The target is peptidase P60 from Alphaproteobacteria, or possibly a single domain of it, and the run began from a 94-residue minibinder.

Target sequence: MMSMQMEVVTEAKSWLGTPYRHQASLKHVGCDCLGLLRGVWREVKGDEPELAPPYAPRWSDATKNDLLLEMAERNFCRKSQGAEIEVGDILLFKYRQNLPTRHVAIAISSDEFIHAYAGRGVVVNSFSAWWQRHMAGHFSWHYAAKS

Starting binder: MYDEEGREILELLERMLEENKGNPAYAALIKREIDTFKSLSEIYEKNGLGPPSKDLSVAFHMAADLDTFWEKHGMDDLSEDEKRLMEILEKKLE

The two are predicted to dock like this:
């Protein structure tokens, strides 16, 4: 039987080449970064997690809450700082320490991840030093609320 | 097609492209950002979405592209246009 980690990676890779599209989650038609994660979730877990966080313009989100990070904390198991990146892990990124998390990717190895990237669609990217410094959260798929 | 902020982003990128013709690698990056932003504007309009300037992932990706390039090439002394572009992008990411 294929492990859940391998099911996640296999499904994520099947999205390669999906065009980038704001707030979409349709394999080979369009998705954004969260849309990729939602699509993988649907295939591996059967149900989607809670509603996606709002992508509202800054002027309409006066709270500045980190809704993407909060969603991840509710739905995935947060790994300790410095933990090894394992295949299938969920990686969250922010541009600066004081800003909300704005990007999510799925690790396909210890040094590569897959994400939906504007202008390129769903692609593989190296987990370079810049991305490592900008990682805001590291999660695995194991959490107690399932079932 | 574009809101005021999106037009300002494009104007800054177009000036940066003109000012940096002597740096082919950087000019190519800037042109890719312009082409991406224009392409997304067409796609979003056809699909009834808002302008790409309201897509916070687009802001993140553009900022990441520029930052990684500047770091890789040791470009510490940014122009007024580069600084202004990053101010716009960072504010959107708040």
């Amino acid at each position: 039987m294929m492990s859940m980690q391998m099911e996640v990676v296999t499904e994520a890779k099947s999205w390669l080449g999906t065009p980038y599209r704001h707030q979409a989650s349709l394999k080979h038609v369009g998705c954004d970064c969260l849309g990729l994660l939602r699509g993988v979730w649907r295939e591996v877990k059967g149900d989607e997690p809670e509603l996606a966080p709002p992508y509202a313009p800054r002027w309409s989100d006066a709270t500045k809450n980190d809704l993407l990070l909060e969603m991840a904390e509710r739905n995935f198991c947060r790994k300790s700082q410095g933990a090894e990146i394992e295949v299938g892990d969920i990686l969250l990124f922010k541009y600066r320490q004081n800003l909300p998390t704005r990007h999510v990717a799925i690790a396909i190895s210890s040094d590569e991840f897959i994400h939906a990237y504007a202008g390129r669609g769903v692609v593989v990217n190296s987990f370079s030093a810049w991305w490592q410094r900008h990682m805001a959260g590291h999660f695995s798929w194991h959490y107690a609320a399932k079932s | 097609m574009y809101d005021e902020e999106g037009r300002e982003i494009l104007e800054l990128l177009e000036r940066m492209l003109e000012e940096n013709k002597g740096n082919p690698a950087y000019a190519a990056l800037i042109k890719r950002e312009i082409d991406t932003f224009k392409s997304l504007s067409e796609i979003y309009e056809k699909n009834g979405l808002g302008p790409p300037s309201k897509d916070l992932s687009v802001a993140f990706h553009m900022a990441a592209d520029l930052d990684t390039f500047w770091e890789k090439h040791g470009m510490d002394d940014l122009s007024e246009d580069e600084k202004r572009l990053m101010e716009i992008l960072e504010k959107k990411l708040e």

The site was rich in aromatic and basic side chains. On the target, F93, R102, H103, A116, Y117 and R120 lay in strands, and W130, W131, R133 and H134 were helical. Loops supplied Y20 to Q23, K94 to R96, A118 and their neighbours. The binder laid its third helix across this surface, flanked by its second and fourth. All structures and binding effects described here came from prediction, not from experiment.

Round 1 made F60K/E90D in the starting design, the first reference. Binder F60 had nestled among target F93, K94, Y95, H103, W130 and W131, while binder E90 lay against Y95 and formed a salt bridge with R96. The predicted loss was large, and the variant could not be placed on the target with confidence. A charged lysine probably suited that aromatic pocket poorly, though the shorter acid at 90 may have contributed.

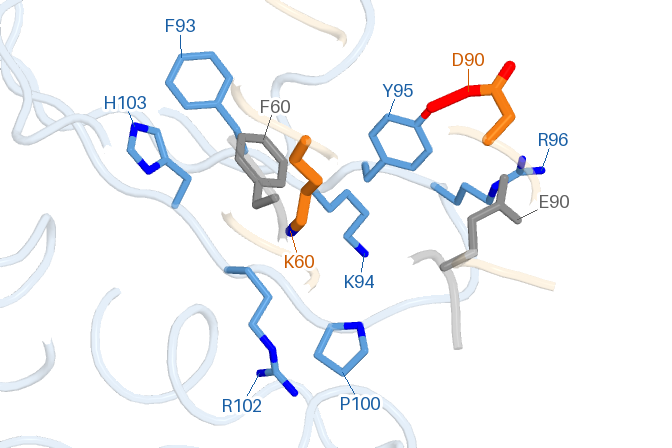
F60K/E90D near target F93, Y95, R96 and H103, with old side chains in gray, new ones in orange and target residues in blue. The close-ups each come from a single predicted structure, whose polar contacts are dashed; some don't hold up in repeat predictions, and the text doesn't count them.

Round 2 tried L49F/H61Q. Binder L49, in a loop, only grazed target H22. Binder H61 touched target Y20, H103, Y117 and A118, hydrogen-bonding to H103 and the A118 backbone, and through its own backbone to Y117. The pair gave a predicted gain and became the reference. F49 rested against H22, while Q61 gave up the H103 bond but added one to the A116 backbone. Binder D65 lost its salt bridge to target R120. Better coverage of H22 could explain the gain, but neither substitution was tested alone.

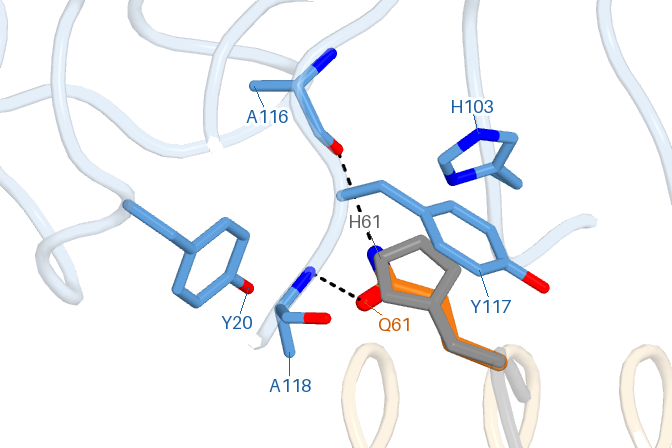
H61Q with target Y20, H103, A116, Y117 and A118.

In round 3, F49Y/F60M changed the binder ring against target H22 and the one in the aromatic pocket. A predicted loss followed. Y49 found no stable partner, and M60 kept target Y95, H103, W130 and W131 but no longer reached F93, K94 or R102. The binder moved, gaining contacts with R120 while its Y44 and D55 let go of H22. Methionine may have filled the pocket less well, or the added hydroxyl may have unsettled the loop.

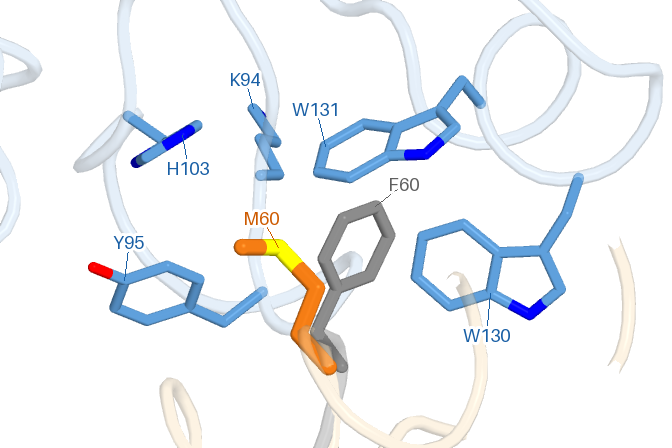
F60M with target K94, Y95, H103, W130 and W131, the old binder superposed on the new pose.

Round 4 tested L56P alone, at the start of the third helix, where the leucine leaned on target R102. This brought a predicted gain, and the variant took over as the reference. Proline still met R102, binder Y44 gained a hydrogen bond to target H22, and the bridge from binder D65 to R120 returned. Proline is well tolerated at the beginning of a helix and may have stiffened the backbone in a useful position.

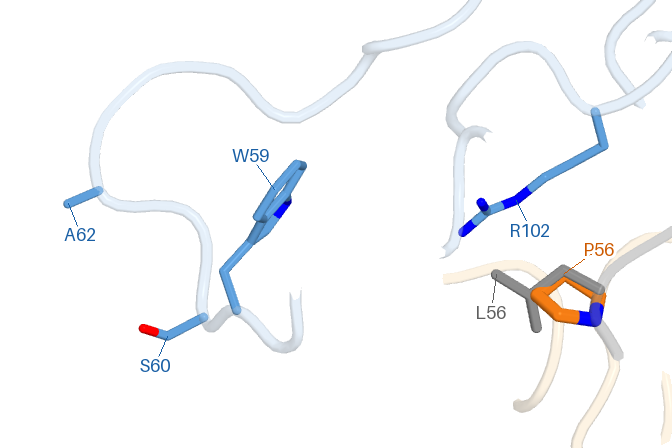
L56P with target W59, S60, A62 and R102.

Round 5 combined Y44H/E94Q. Binder Y44 touched and hydrogen-bonded to target H22, and the terminal E94 lay against target L99 with a backbone hydrogen bond to R102. Predicted binding was essentially unchanged, so the reference stood. H44 kept the contact without the hydrogen bond, suggesting that the bond was dispensable, and Q94 did what the glutamate had done.

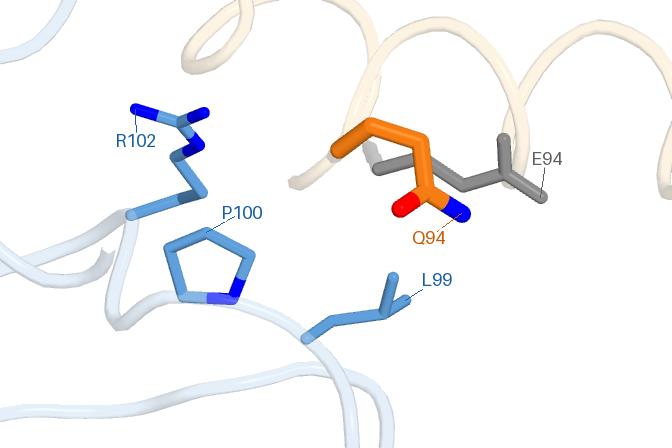
E94Q with target L99, P100 and R102.

The substitution in round 6 was D65S, at a binder aspartate that lay against target Y117, hydrogen-bonded to it and paired with R120. It caused a large predicted loss. Serine only brushed Y117, and the binder settled differently, its T36 leaving target A118 and its Y44 leaving H22. Since round 2 had gained without the R120 bridge, the hold on Y117 was probably the more important casualty.

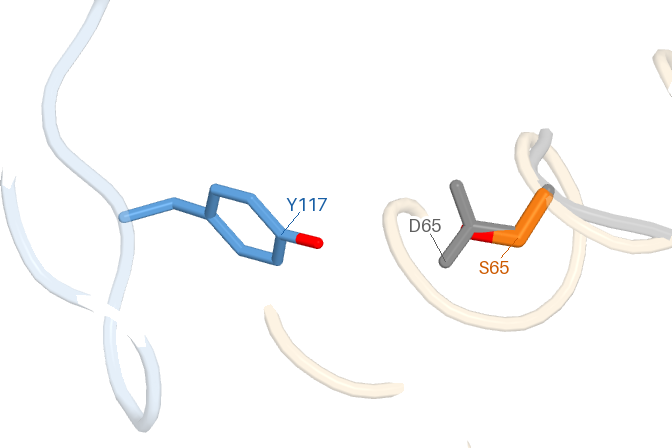
D65S beside target Y117, the old binder overlaid on the new pose.

Round 7 introduced A63S/D67L. Both binder residues had touched target Y95, and D67 also hydrogen-bonded to it and lay against W130. Here the predicted loss was severe. Neither new residue held Y95: L67 touched only W130, which S63 merely skimmed, and the binder slid much as in round 6. Leucine cannot replace the carboxylate's hydrogen bond, a plausible cause, although the serine could share the blame.

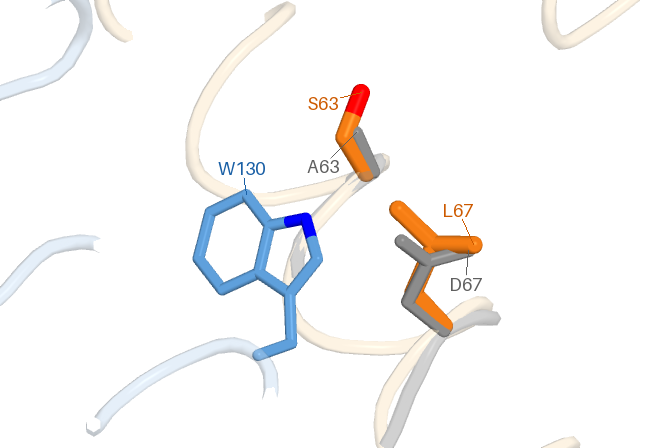
A63S/D67L beside target W130, the old binder overlaid on the new pose.

Round 8 took E94Q by itself, at the binder terminus next to target L99 and R102. There was no appreciable predicted change, and the reference stayed. Glutamine preserved both contacts, as one would expect when the hydrogen bond comes from the backbone and needs no side-chain charge.

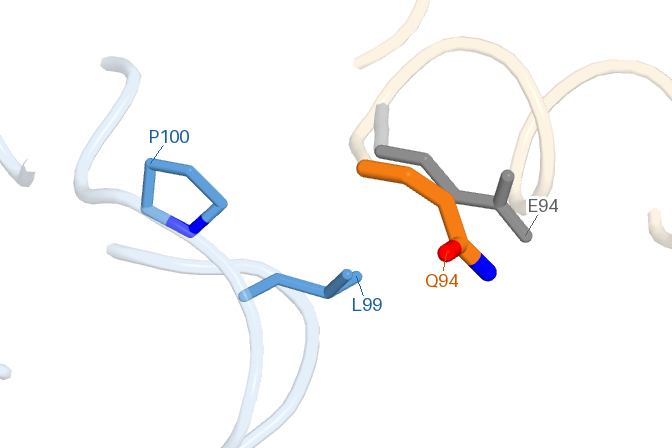
E94Q with target L99 and P100.

Round 9 paired that substitution with another, as T68I/E94Q. Binder T68 had touched target W130, and E94 sat by L99 and R102 as before. The result was a predicted gain, and both substitutions entered the reference. I68 reached W131 as well as W130, although binder A64 lost touch with W131. Because E94Q alone had been neutral, the credit most likely belonged to isoleucine, whose larger, nonpolar side chain suits tryptophan rings.

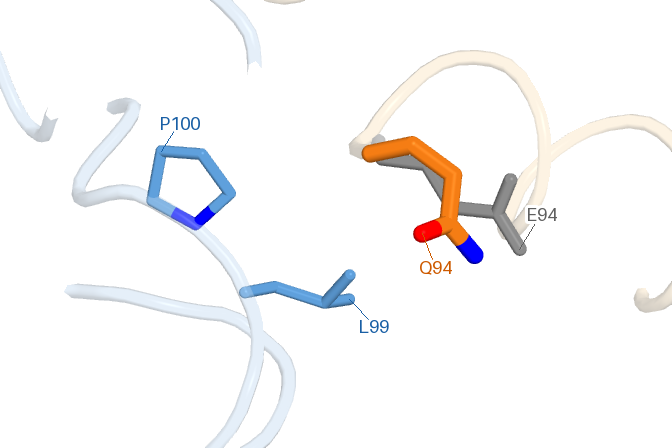
E94Q beside target L99 and P100.

In round 10, A63F/I68V enlarged the binder alanine against target Y95 and trimmed the isoleucine against W130 and W131. Predicted binding suffered a large loss. F63 touched Y95 and W130, but binder F60 was parted from Y95, and V68 fell short of W131. The new ring may have crowded its neighbour while the valine left a tryptophan uncovered.

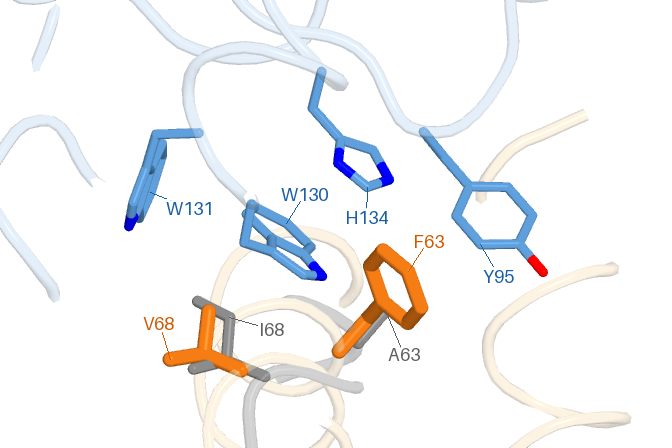
A63F/I68V with target Y95, W130, W131 and H134.

Round 11 made A64K/E71R, where binder A64 touched target W130 and binder E71 formed a salt bridge with R133. This produced a heavy predicted loss. K64 hydrogen-bonded to target Y117 and ran along both tryptophans, but binder D67 lost its Y95 bond and W130 contact, and R71 faced the like charge of R133. Repulsion and crowding could each have outweighed the lysine's new contacts.

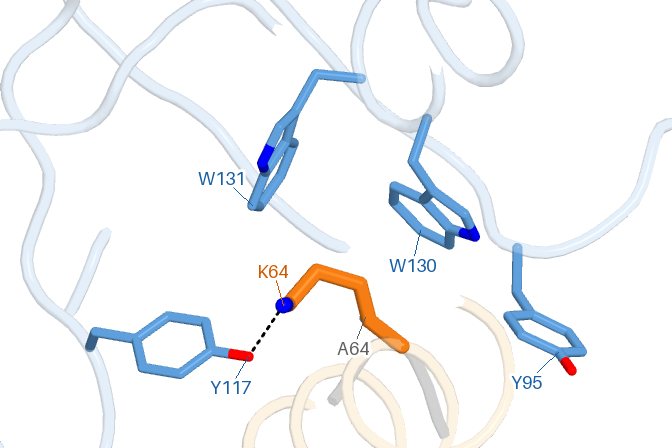
A64K with target Y95, Y117, W130 and W131.

Round 12 tried Q61H/A64T. Binder Q61 touched and hydrogen-bonded to target Y117 and A118, and A64 sat against W130. The prediction stayed about level, leaving the reference in place. Histidine recovered target Y20 and H103, and T64 reached W131, but binder F60 and D67 both lost W130, and D67 its bond to Y95. These changes may have cancelled out.

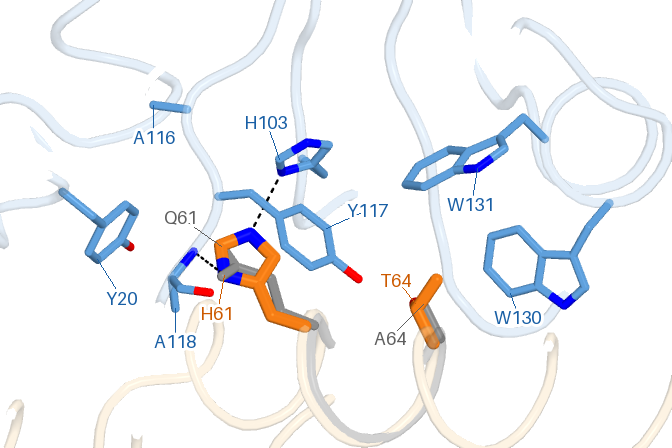
Q61H/A64T with target Y20, H103, Y117, A118, W130 and W131.

Round 13 brought I43Y/Q61H. Binder I43, on the second helix, had no persistent target contact, and Q61 still lay by target Y117 and A118. A predicted gain made this the new reference. Y43 lay against target R21, and H61 again touched Y20 and hydrogen-bonded to H103. An aromatic ring is a good partner for arginine, so the tyrosine may have usefully widened the interface, but its share could not be separated from the histidine's.

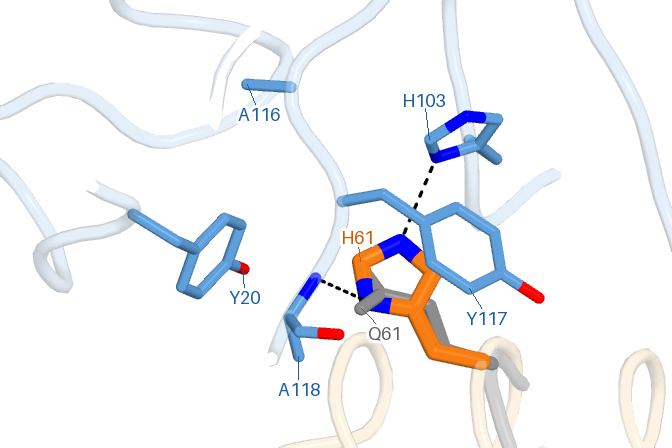
Q61H with target Y20, H103, A116, Y117 and A118.

Round 14 made I88V/Q94W. Binder I88 had no regular partner on the target, while Q94 met target L99 and R102. Neither a gain nor a loss was predicted, and the pair was not kept. V88 remained out of contact. W94 kept the old interactions and added target N98, but binder L93 came away from R102. The terminus seemed fairly indifferent to its side chain.

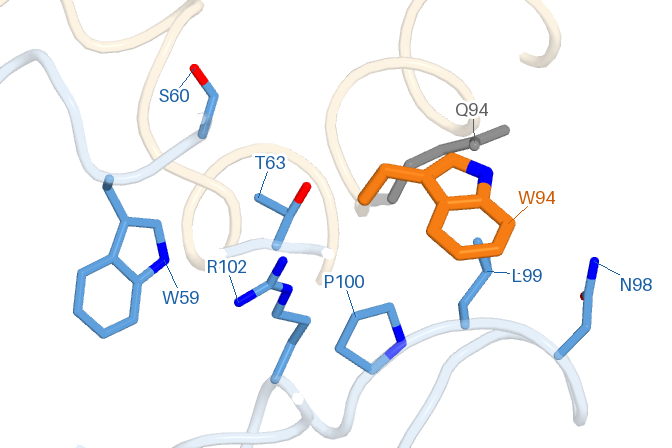
Q94W with target W59, N98, L99, P100 and R102.

In round 15, F60D/K92R replaced the binder phenylalanine in the aromatic pocket and a lysine that scarcely reached target R102. The outcome was a large predicted loss. D60 formed a salt bridge with R102 but abandoned the rest of the pocket, and R92 made no lasting contact. An ion pair was probably poor compensation for a buried ring.

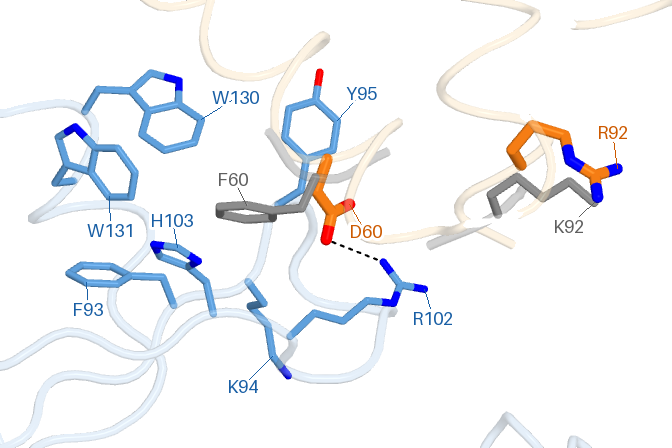
F60D/K92R with target F93, Y95, R102, H103, W130 and W131.

Round 16 tested P56E/D67L. Binder P56 touched target P57 and R102, and binder D67 now hydrogen-bonded to both Y95 and W130. The predicted loss was steep. E56 paired with R102, and L67 still touched both rings but without hydrogen bonds. Binder F60 also lost target F93, and binder M86 lost Y95. This echoed round 7 in suggesting a need for polar bonding at 67, though removing the helpful proline could also have mattered.

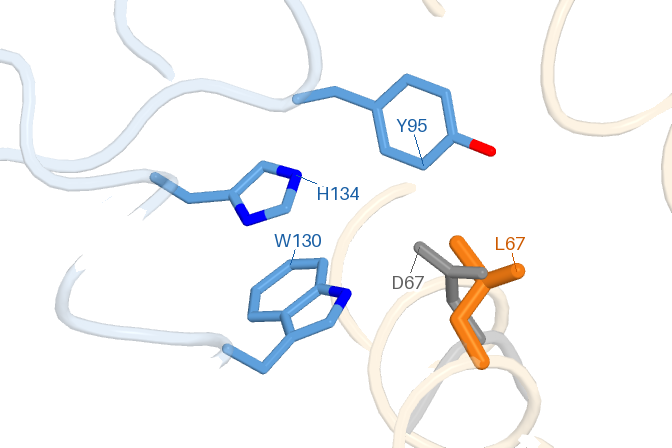
D67L with target Y95, W130 and H134.

Round 17 combined F60L/I68V, shrinking the binder's pocket residue and the isoleucine over target W130 and W131. It registered as a predicted loss. L60 retained target Y95, R102 and H103 but lost F93, K94 and both tryptophans, while V68 touched only W130. Binder A64 picked up W131, yet the smaller side chains apparently left this hydrophobic surface underfilled.

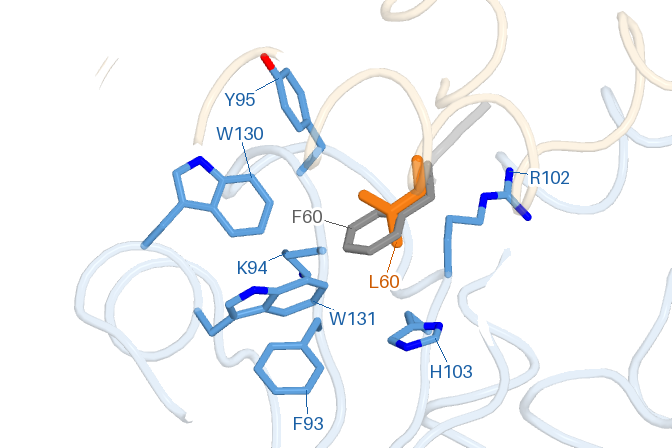
F60L with target F93, K94, Y95, R102, H103, W130 and W131.

Round 18 made K92F, at the fourth-helix binder lysine that grazed target R102. Predicted binding hardly moved, and the reference was retained. F92 found target W59 while binder Q94 lost L99, perhaps an even trade at the edge of the interface.

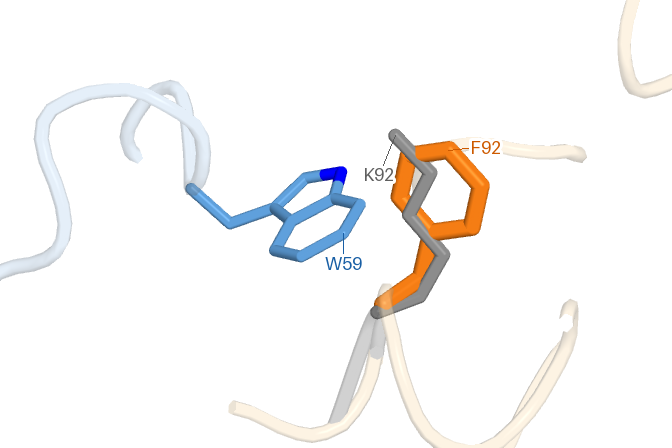
K92F beside target W59.

The best design was the reference from round 13, carrying I43Y/L49F/L56P/T68I/E94Q, with position 61 back at its original histidine. It showed a large predicted gain over the start, and its interface was modelled with confidence.

Final binder: MYDEEGREILELLERMLEENKGNPAYAALIKREIDTFKSLSEYYEKNGFGPPSKDPSVAFHMAADLDIFWEKHGMDDLSEDEKRLMEILEKKLQ

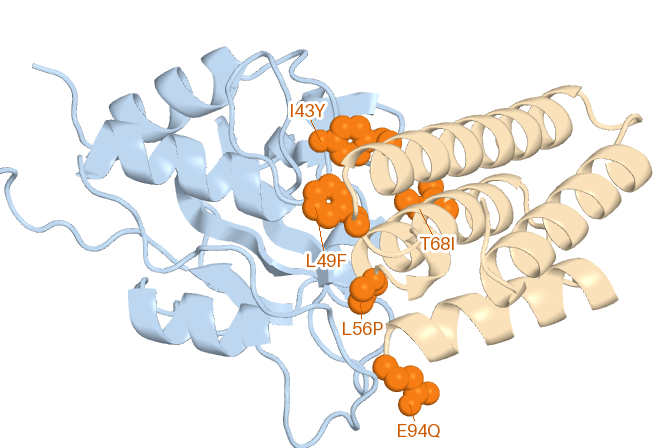
The final complex, with the target in pale blue, the binder in pale orange and side chains that differ from the start as orange spheres.

For this target, the predictions favor a binder anchored by its third helix, with phenylalanine at 60 filling the pocket around target F93, Y95, H103, W130 and W131. Every variant replacing it carried a predicted loss, milder with methionine or leucine than with a charge, though each also had a second substitution. Along that helix they favor proline at 56, histidine or glutamine at 61 bonding to the target's Y117 and A118, small residues at 63 and 64, and isoleucine at 68 over the tryptophans. They also favor aspartates at binder 65 and 67, for hydrogen bonds to target Y117 and to Y95 and W130 respectively, and glutamate at 71 opposite R133.

At the margins, the favored designs had aromatic rings at binder 43, 44 and 49 against target R21 and H22, while binder 88, 92 and 94 tolerated the changes tried. The things to avoid appear to be charge in the aromatic pocket, bulk at 63 or 64, a positive residue facing R133, and giving up the aspartates' hydrogen bonds.